The target was the transcriptional regulatory protein SrrA from Actinomycetes, possibly a single domain of it: MGRTVLVVDDDPDVRELIAMSMSVVGGWLVVEATGGLEAVEIARRRRPDLVVLDVTMPEVDGIATFHLLQQDPLTAGVPVVLLTAAQRVGVQSWFGLDVAGVLAKPFDPIQLPVLVEALLLDRGQAMAQEA

The starting design was a 65-residue minibinder: MSFERLFKSRRAREAYRKALRFLDIVMPDMRRRGASEEEIRERYERLRNTFMRLIAEQEERERAQ

Predicted structure:
Amino acid sequence: MGRTVLVVDDDPDVRELIAMSMSVVGGWLVVEATGGLEAVEIARRRRPDLVVLDVTMPEVDGIATFHLLQQDPLTAGVPVVLLTAAQRVGVQSWFGLDVAGVLAKPFDPIQLPVLVEALLLDRGQAMAQEA
Amino acid sequence: MSFERLFKSRRAREAYRKALRFLDIVMPDMRRRGASEEEIRERYERLRNTFMRLIAEQEERERAQ
Repeated sequence: MGRTVLVVDDDPDVRELIAMSMSVVGGWLVVEATGGLEAVEIARRRRPDLVVLDVTMPEVDGIATFHLLQQDPLTAGVPVVLLTAAQRVGVQSWFGLDVAGVLAKPFDPIQLPVLVEALLLDRGQAMAQEA
Repeated sequence: MSFERLFKSRRAREAYRKALRFLDIVMPDMRRRGASEEEIRERYERLRNTFMRLIAEQEERERAQ
């Protein structure tokens, strides 16, 4: 019944923090991945309603992970919110990517689900206008 | 309160206070779900320390610029 978010971060402590924010405050059902390849595998299997994706990860970073999700028809429609260091929020490398949004770390853990839900609402309105 | 003094910037101290408010929500939720007091304390300390690390890292990045 609830909405499912896939939380992707290679740092187990940060991943736990995001997961607790989204579940306890946001009421989301959380599934977790430790890196980009695992994220793609889980997204195909679990069909989450949202991916919250850390940008800085070893091997397959968040941008590479986003592209892998977009290239796979089973996961291409899942909205993605990127998390990155605050000084990188406005950096051109995500400019033009079809992400739902980019948010900073550190984040206010009470506001994180509120911000994510606002980004999803805005994305849904934009997509409806295209139809 | 005493950990708040470890941060020099107003922004960092405010972020820490926000983290503490979040922990005040999480801990009762864990108790309602049946976690032991030991599990609650361990989770509290881990989450608090994670926030402290993230805030300190951001404070350092701001100084290096």

The site on SrrA combined a helical face bearing Val14, Leu17, Met20, Val24 and Val25 with a loop running from Pro106 to Ile110. Beside these largely nonpolar surfaces lay the acidic Asp11, Asp13, Glu16 and Asp108. The binder met the site with two helices: the first presented Lys18, Phe22, Ile25 and Asp29, and the second a stripe of residues from Arg43 to Arg61. Every structure and binding outcome described here was computed, not measured.

## Step 1: positions 3, 27 and 44

Proline in place of Phe3, arginine in place of Met27 and valine in place of Tyr44 were together predicted to be beneficial. None of these positions, in a loop, the first helix and the second respectively, held a steady target contact before or after. Elsewhere, binder Leu47 gained target Met20 while binder Phe22 lost target Leu17, which hardly explained the gain. This variant became the incumbent, the best design so far and the base for further changes.

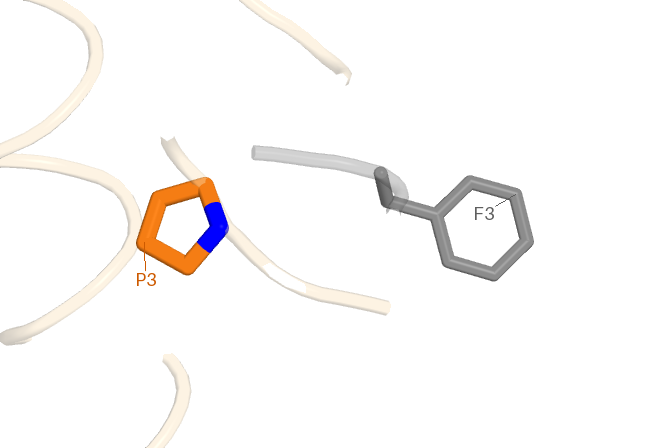
Proline in place of Phe3, old binder overlaid on the new pose, with the old side chain gray, the new orange, and target residues (blue in close-ups) too distant to appear. The close-ups each come from a single predicted structure, whose polar contacts are dashed; a bond that most other predictions lack is treated as absent in the text.

## Step 2: positions 22 and 53

With leucine in place of Phe22 and alanine in place of Arg53, computed binding went down sharply. Phe22 had bridged the target's helix and loop, touching Met20, Ser21, Val25, Pro109 and Ile110, while Arg53 had formed salt bridges with target Asp11 and Asp13. The variant could not be placed reliably, and either loss might have been responsible.

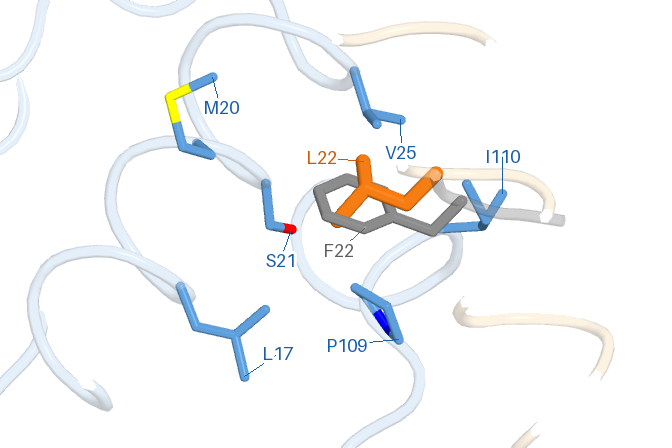
Leucine in place of Phe22, among target residues including Met20, Pro109 and Ile110.

## Step 3: positions 21, 54 and 61

Tryptophan in place of Arg21, tyrosine in place of Leu54 and methionine in place of Arg61 had a strongly negative predicted effect. Tyrosine kept the leucine's contact with target Val14 and added Leu17 and Pro106, while the other two positions only grazed the target before and after. The contacts offered no clear explanation.

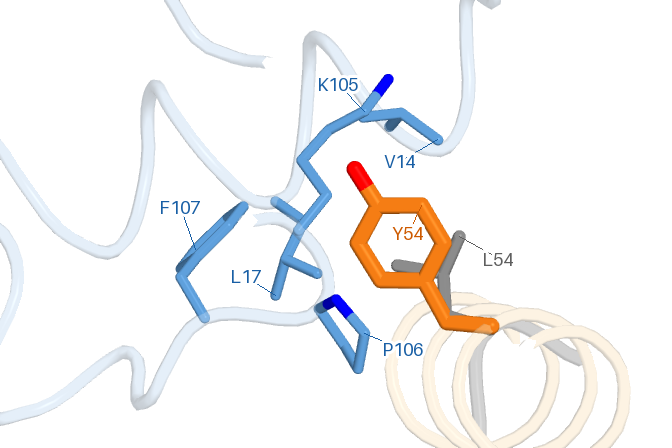
Tyrosine in place of Leu54, near target Val14, Leu17 and Pro106.

## Step 4: positions 8, 21 and 29

Alanine in place of both Lys8 and Arg21, with glutamate in place of Asp29, was predicted to be neutral. Loop position 8 had no lasting contact, position 21 still brushed target Ile110, and the longer acid rested on target Val24 as aspartate had. The incumbent stayed.

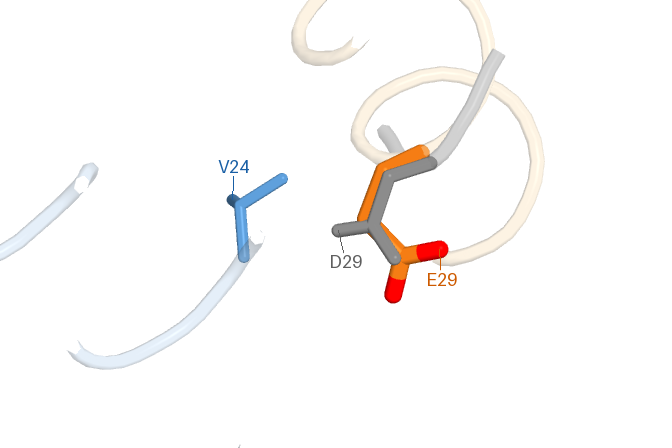
Glutamate in place of Asp29, beside target Val24.

## Step 5: positions 25 and 56

Computed binding hardly moved with leucine in place of Ile25 and phenylalanine in place of Ala56. Leucine, equally large and nonpolar, preserved the contact with target Ile110, and position 56 never steadily engaged the target. Neither change was kept.

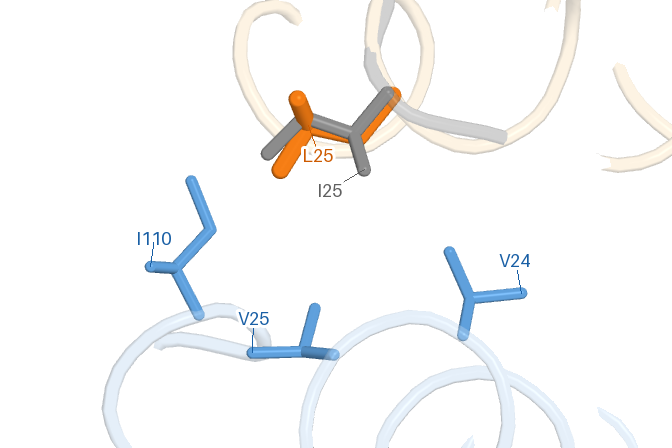
Leucine in place of Ile25, with target Val24, Val25 and Ile110.

## Step 6: positions 29 and 50

Alanine in place of Asp29 and methionine in place of Thr50 were expected to hurt badly. Asp29 had leaned on target Val24, and Thr50 had nestled against target Asp13, Val14 and Leu17. A long methionine may not have fitted there, but no dependable complex emerged to show this.

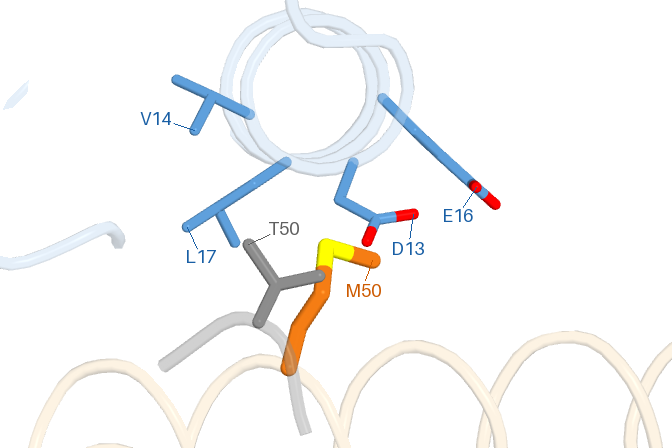
Methionine in place of Thr50, near target Asp13, Val14 and Leu17.

## Step 7: positions 21 and 54

The predicted effect of aspartate in place of Arg21 and isoleucine in place of Leu54 was negligible. Position 21 still skimmed target Ile110 despite its reversed charge, and position 54 traded target Val14 for Pro106, one nonpolar partner for another. The incumbent stood.

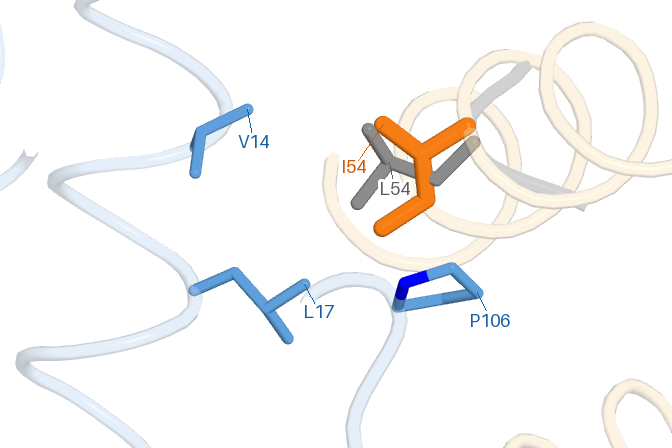
Isoleucine in place of Leu54, with target Val14, Leu17 and Pro106.

## Step 8: positions 43, 46 and 53

Phenylalanine in place of Arg43, tyrosine in place of Arg46 and methionine in place of Arg53 were predicted to be highly deleterious. The first two arginines had paired with target Glu16, the third with target Asp11 and Asp13. Uncharged replacements could form no salt bridges, a plausible reason why the binder's placement became uncertain.

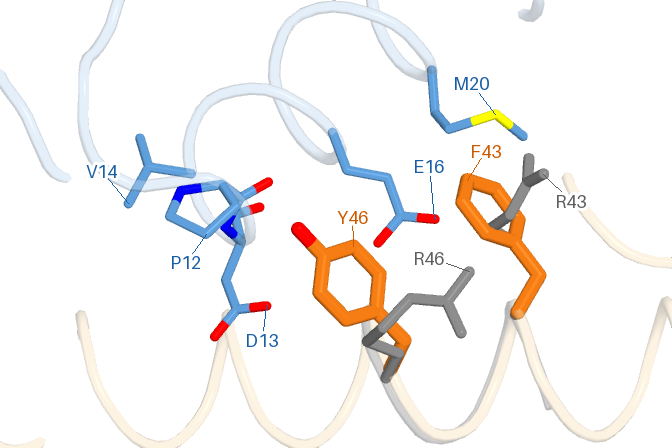
Phenylalanine in place of Arg43 and tyrosine in place of Arg46, overlaid on the earlier pose near target Asp13 and Glu16.

## Step 9: positions 18 and 19

With glutamate in place of Lys18 and valine in place of Ala19, computed binding went up. Glutamate lay against target Asp108 as lysine had, bringing like charges together, and its first-helix neighbour had no steady target contact in either form. Since like charges normally repel, the contacts left the gain unexplained. Both changes passed into the new incumbent.

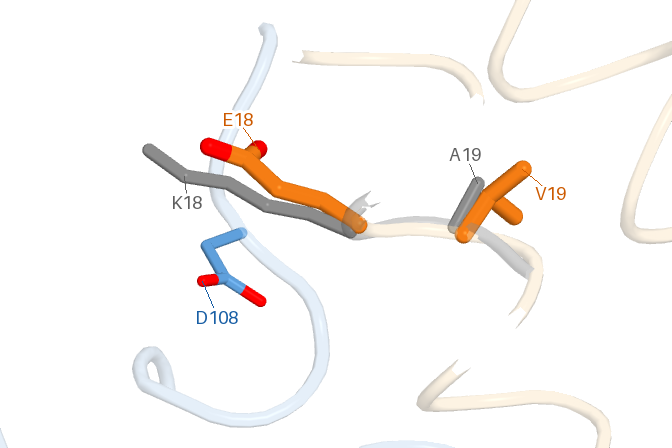
Glutamate in place of Lys18 and valine in place of Ala19, with target Asp108.

## Step 10: positions 18, 46 and 54

Phenylalanine in place of Glu18, histidine in place of Arg46 and methionine in place of Leu54 were expected to hurt. Phenylalanine removed the like-charge pairing at target Asp108, and methionine additionally reached target Lys105 and Phe107. Histidine hydrogen-bonded to target Asp13 but gave up the salt bridge to Glu16, and binder Arg61 lost its hydrogen bond to target Gln87. These polar losses perhaps outweighed the added packing.

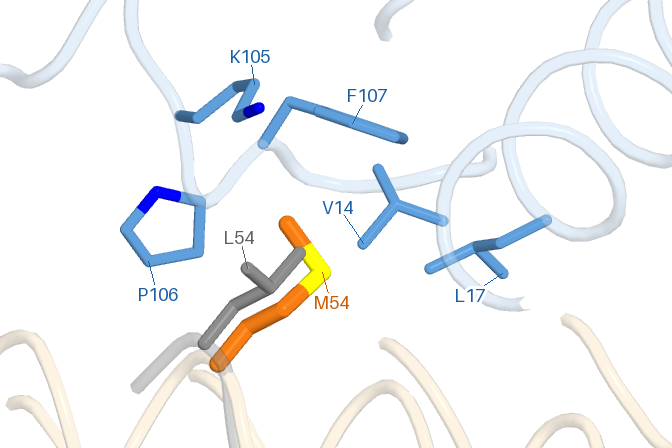
Methionine in place of Leu54, near target Val14, Lys105, Pro106 and Phe107.

## Step 11: positions 18, 43 and 51

Leucine in place of both Glu18 and Arg43, with aspartate in place of Phe51, sent computed binding far down. Leu18 still touched target Asp108, but Leu43 could not form a salt bridge with target Glu16. Phe51 had covered target Leu17, Phe107 and Pro109, whereas aspartate scarcely reached the first two. A short, charged group probably suited this oily patch poorly.

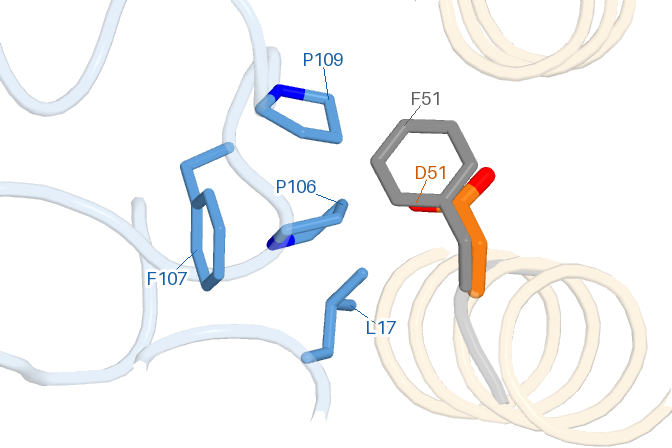
Aspartate in place of Phe51, with target Leu17, Phe107 and Pro109.

## Step 12: positions 21, 47 and 51

For glutamate in place of Arg21, tyrosine in place of Leu47 and methionine in place of Phe51, the predicted effect was negative. Position 21 stayed marginal, and tyrosine kept the leucine's partners while adding a hydrogen bond to target Glu16. Methionine held target Leu17 but lost Phe107 and Pro109. That loss may have mattered, as may the reduced packing of binder Arg43, Arg46 and Thr50.

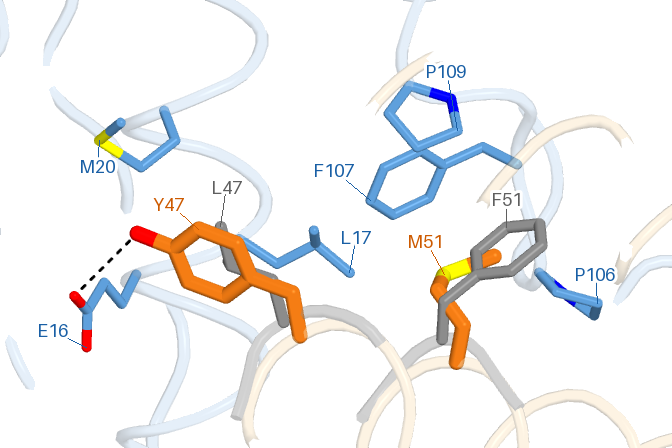
Tyrosine in place of Leu47 and methionine in place of Phe51, near target Glu16, Leu17, Phe107 and Pro109.

## Step 13: positions 12 and 29

Glycine in place of Ala12 and glutamate in place of Asp29 were expected neither to help nor to hurt. Position 12, in the first helix, lay outside the interface, and glutamate again met target Val24. Binder Arg61 lost its hydrogen bond to target Gln87 at no evident cost. The incumbent was retained.

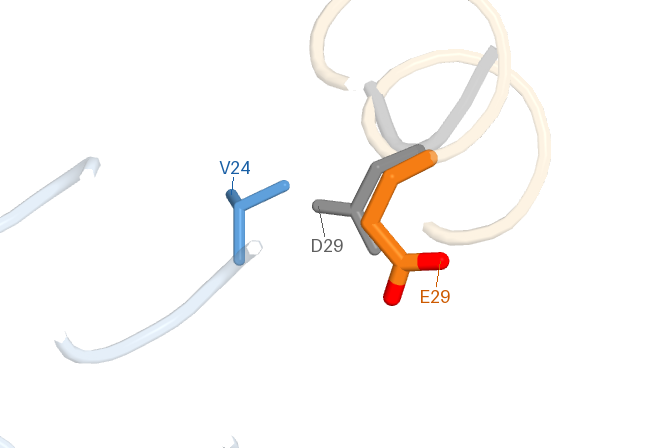
Glutamate in place of Asp29, next to target Val24.

## Step 14: positions 21 and 29

Isoleucine in place of Arg21, with glutamate in place of Asp29, was predicted to be severely deleterious. No trustworthy bound arrangement resulted. Glutamate had appeared in two neutral variants, so suspicion fell on isoleucine, although the arginine's faint contact with target Ile110 could not explain so large a drop.

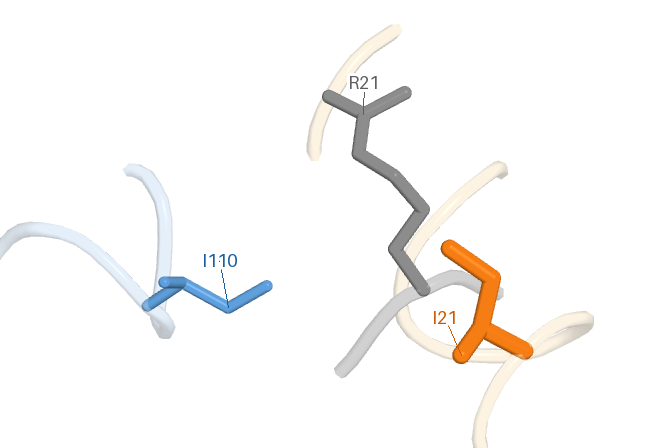
Isoleucine in place of Arg21, overlaid on the earlier pose beside target Ile110.

## Step 15: positions 29, 43 and 61

Computed binding went down steeply with proline in place of Asp29, glutamate in place of Arg43 and histidine in place of Arg61. Glutamate turned a salt bridge with target Glu16 into a likely repulsion, and histidine touched target Gln87 without hydrogen bonding. Proline still met target Val24 but may have strained the first helix.

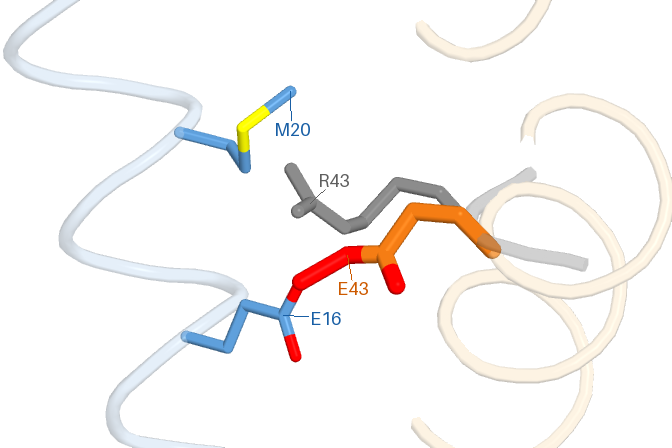
Glutamate in place of Arg43, with target Glu16 and Met20.

## Step 16: positions 21 and 25

Isoleucine in place of Arg21 and leucine in place of Ile25 had a large negative predicted effect. The binder shifted: position 25 left target Val25 and Ile110, position 21 lost its faint contact, and binder Ile55 came off target Pro106. Leucine had been tolerated on the earlier incumbent in step 5, which again implicated isoleucine without isolating it.

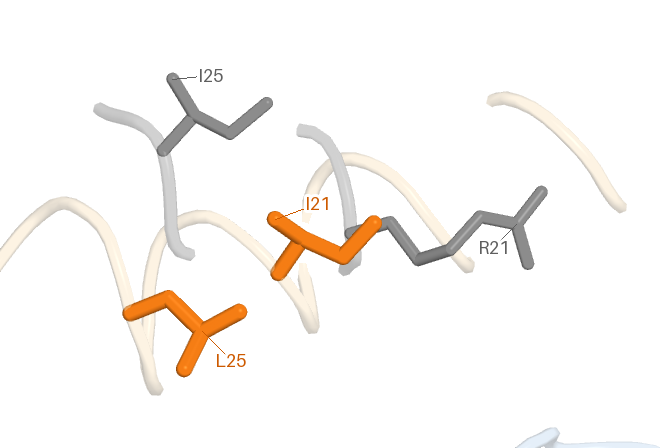
Leucine in place of Ile25 and isoleucine in place of Arg21, old binder overlaid on the new pose, with no target residue near enough to draw.

## Step 17: positions 21, 22 and 50

Threonine in place of Arg21 and leucine in place of both Phe22 and Thr50 were expected to hurt greatly. The binder had no convincing placement. As in steps 2 and 6, removing the ring between target Met20 and Pro109, or adding bulk beside target Val14, might have spoiled the fit.

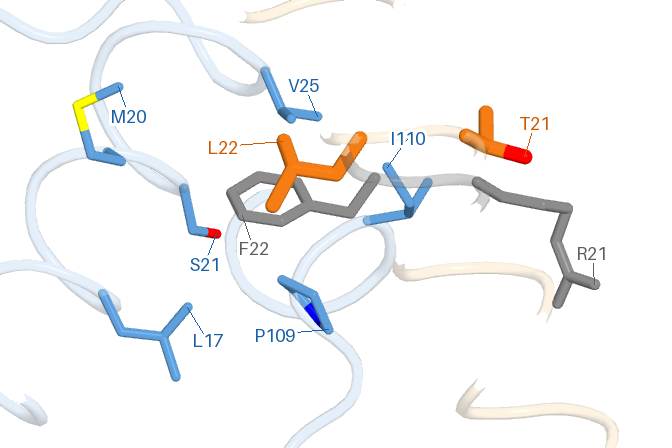
Leucine in place of Phe22 and threonine in place of Arg21, near target Met20, Pro109 and Ile110.

## What the predictions favored

The best design was the incumbent from step 9, carrying Pro3, Glu18, Val19, Arg27 and Val44, with predicted binding far better than at the start: MSPERLFKSRRAREAYREVLRFLDIVRPDMRRRGASEEEIRERVERLRNTFMRLIAEQEERERAQ

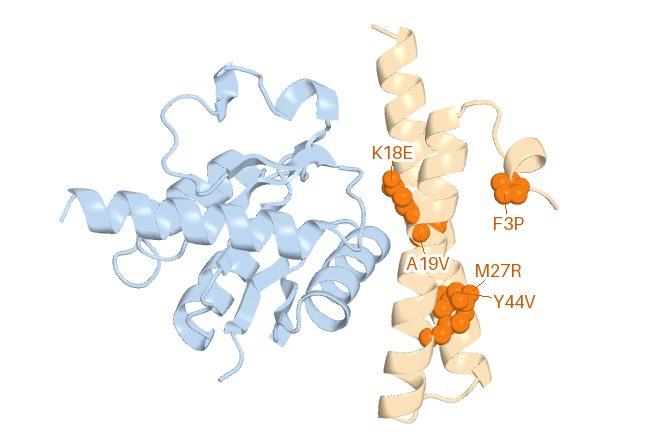
The whole final complex, target pale blue and binder pale orange, with side chains that differ from the start as orange spheres.

The predictions favored a nonpolar centre, with aromatic binder residues at 22 and 51 spanning the target's helix and loop. Around them sat aliphatic side chains at 25, 47 and 54 and a compact threonine at 50. Binder arginines at 43, 46 and 53 complemented the target's acidic edge, the first two at Glu16 and the third at Asp11. Conservative swaps at 25, 29 and 54 could be tolerated, and both gains came from changes outside this core, for unclear reasons.

Because changes always came in groups, these preferences remained inferences. The predictions argued against losing either aromatic ring, enlarging position 50, neutralizing or reversing the three arginines, and putting isoleucine at 21, even though alanine and aspartate had been tolerated there.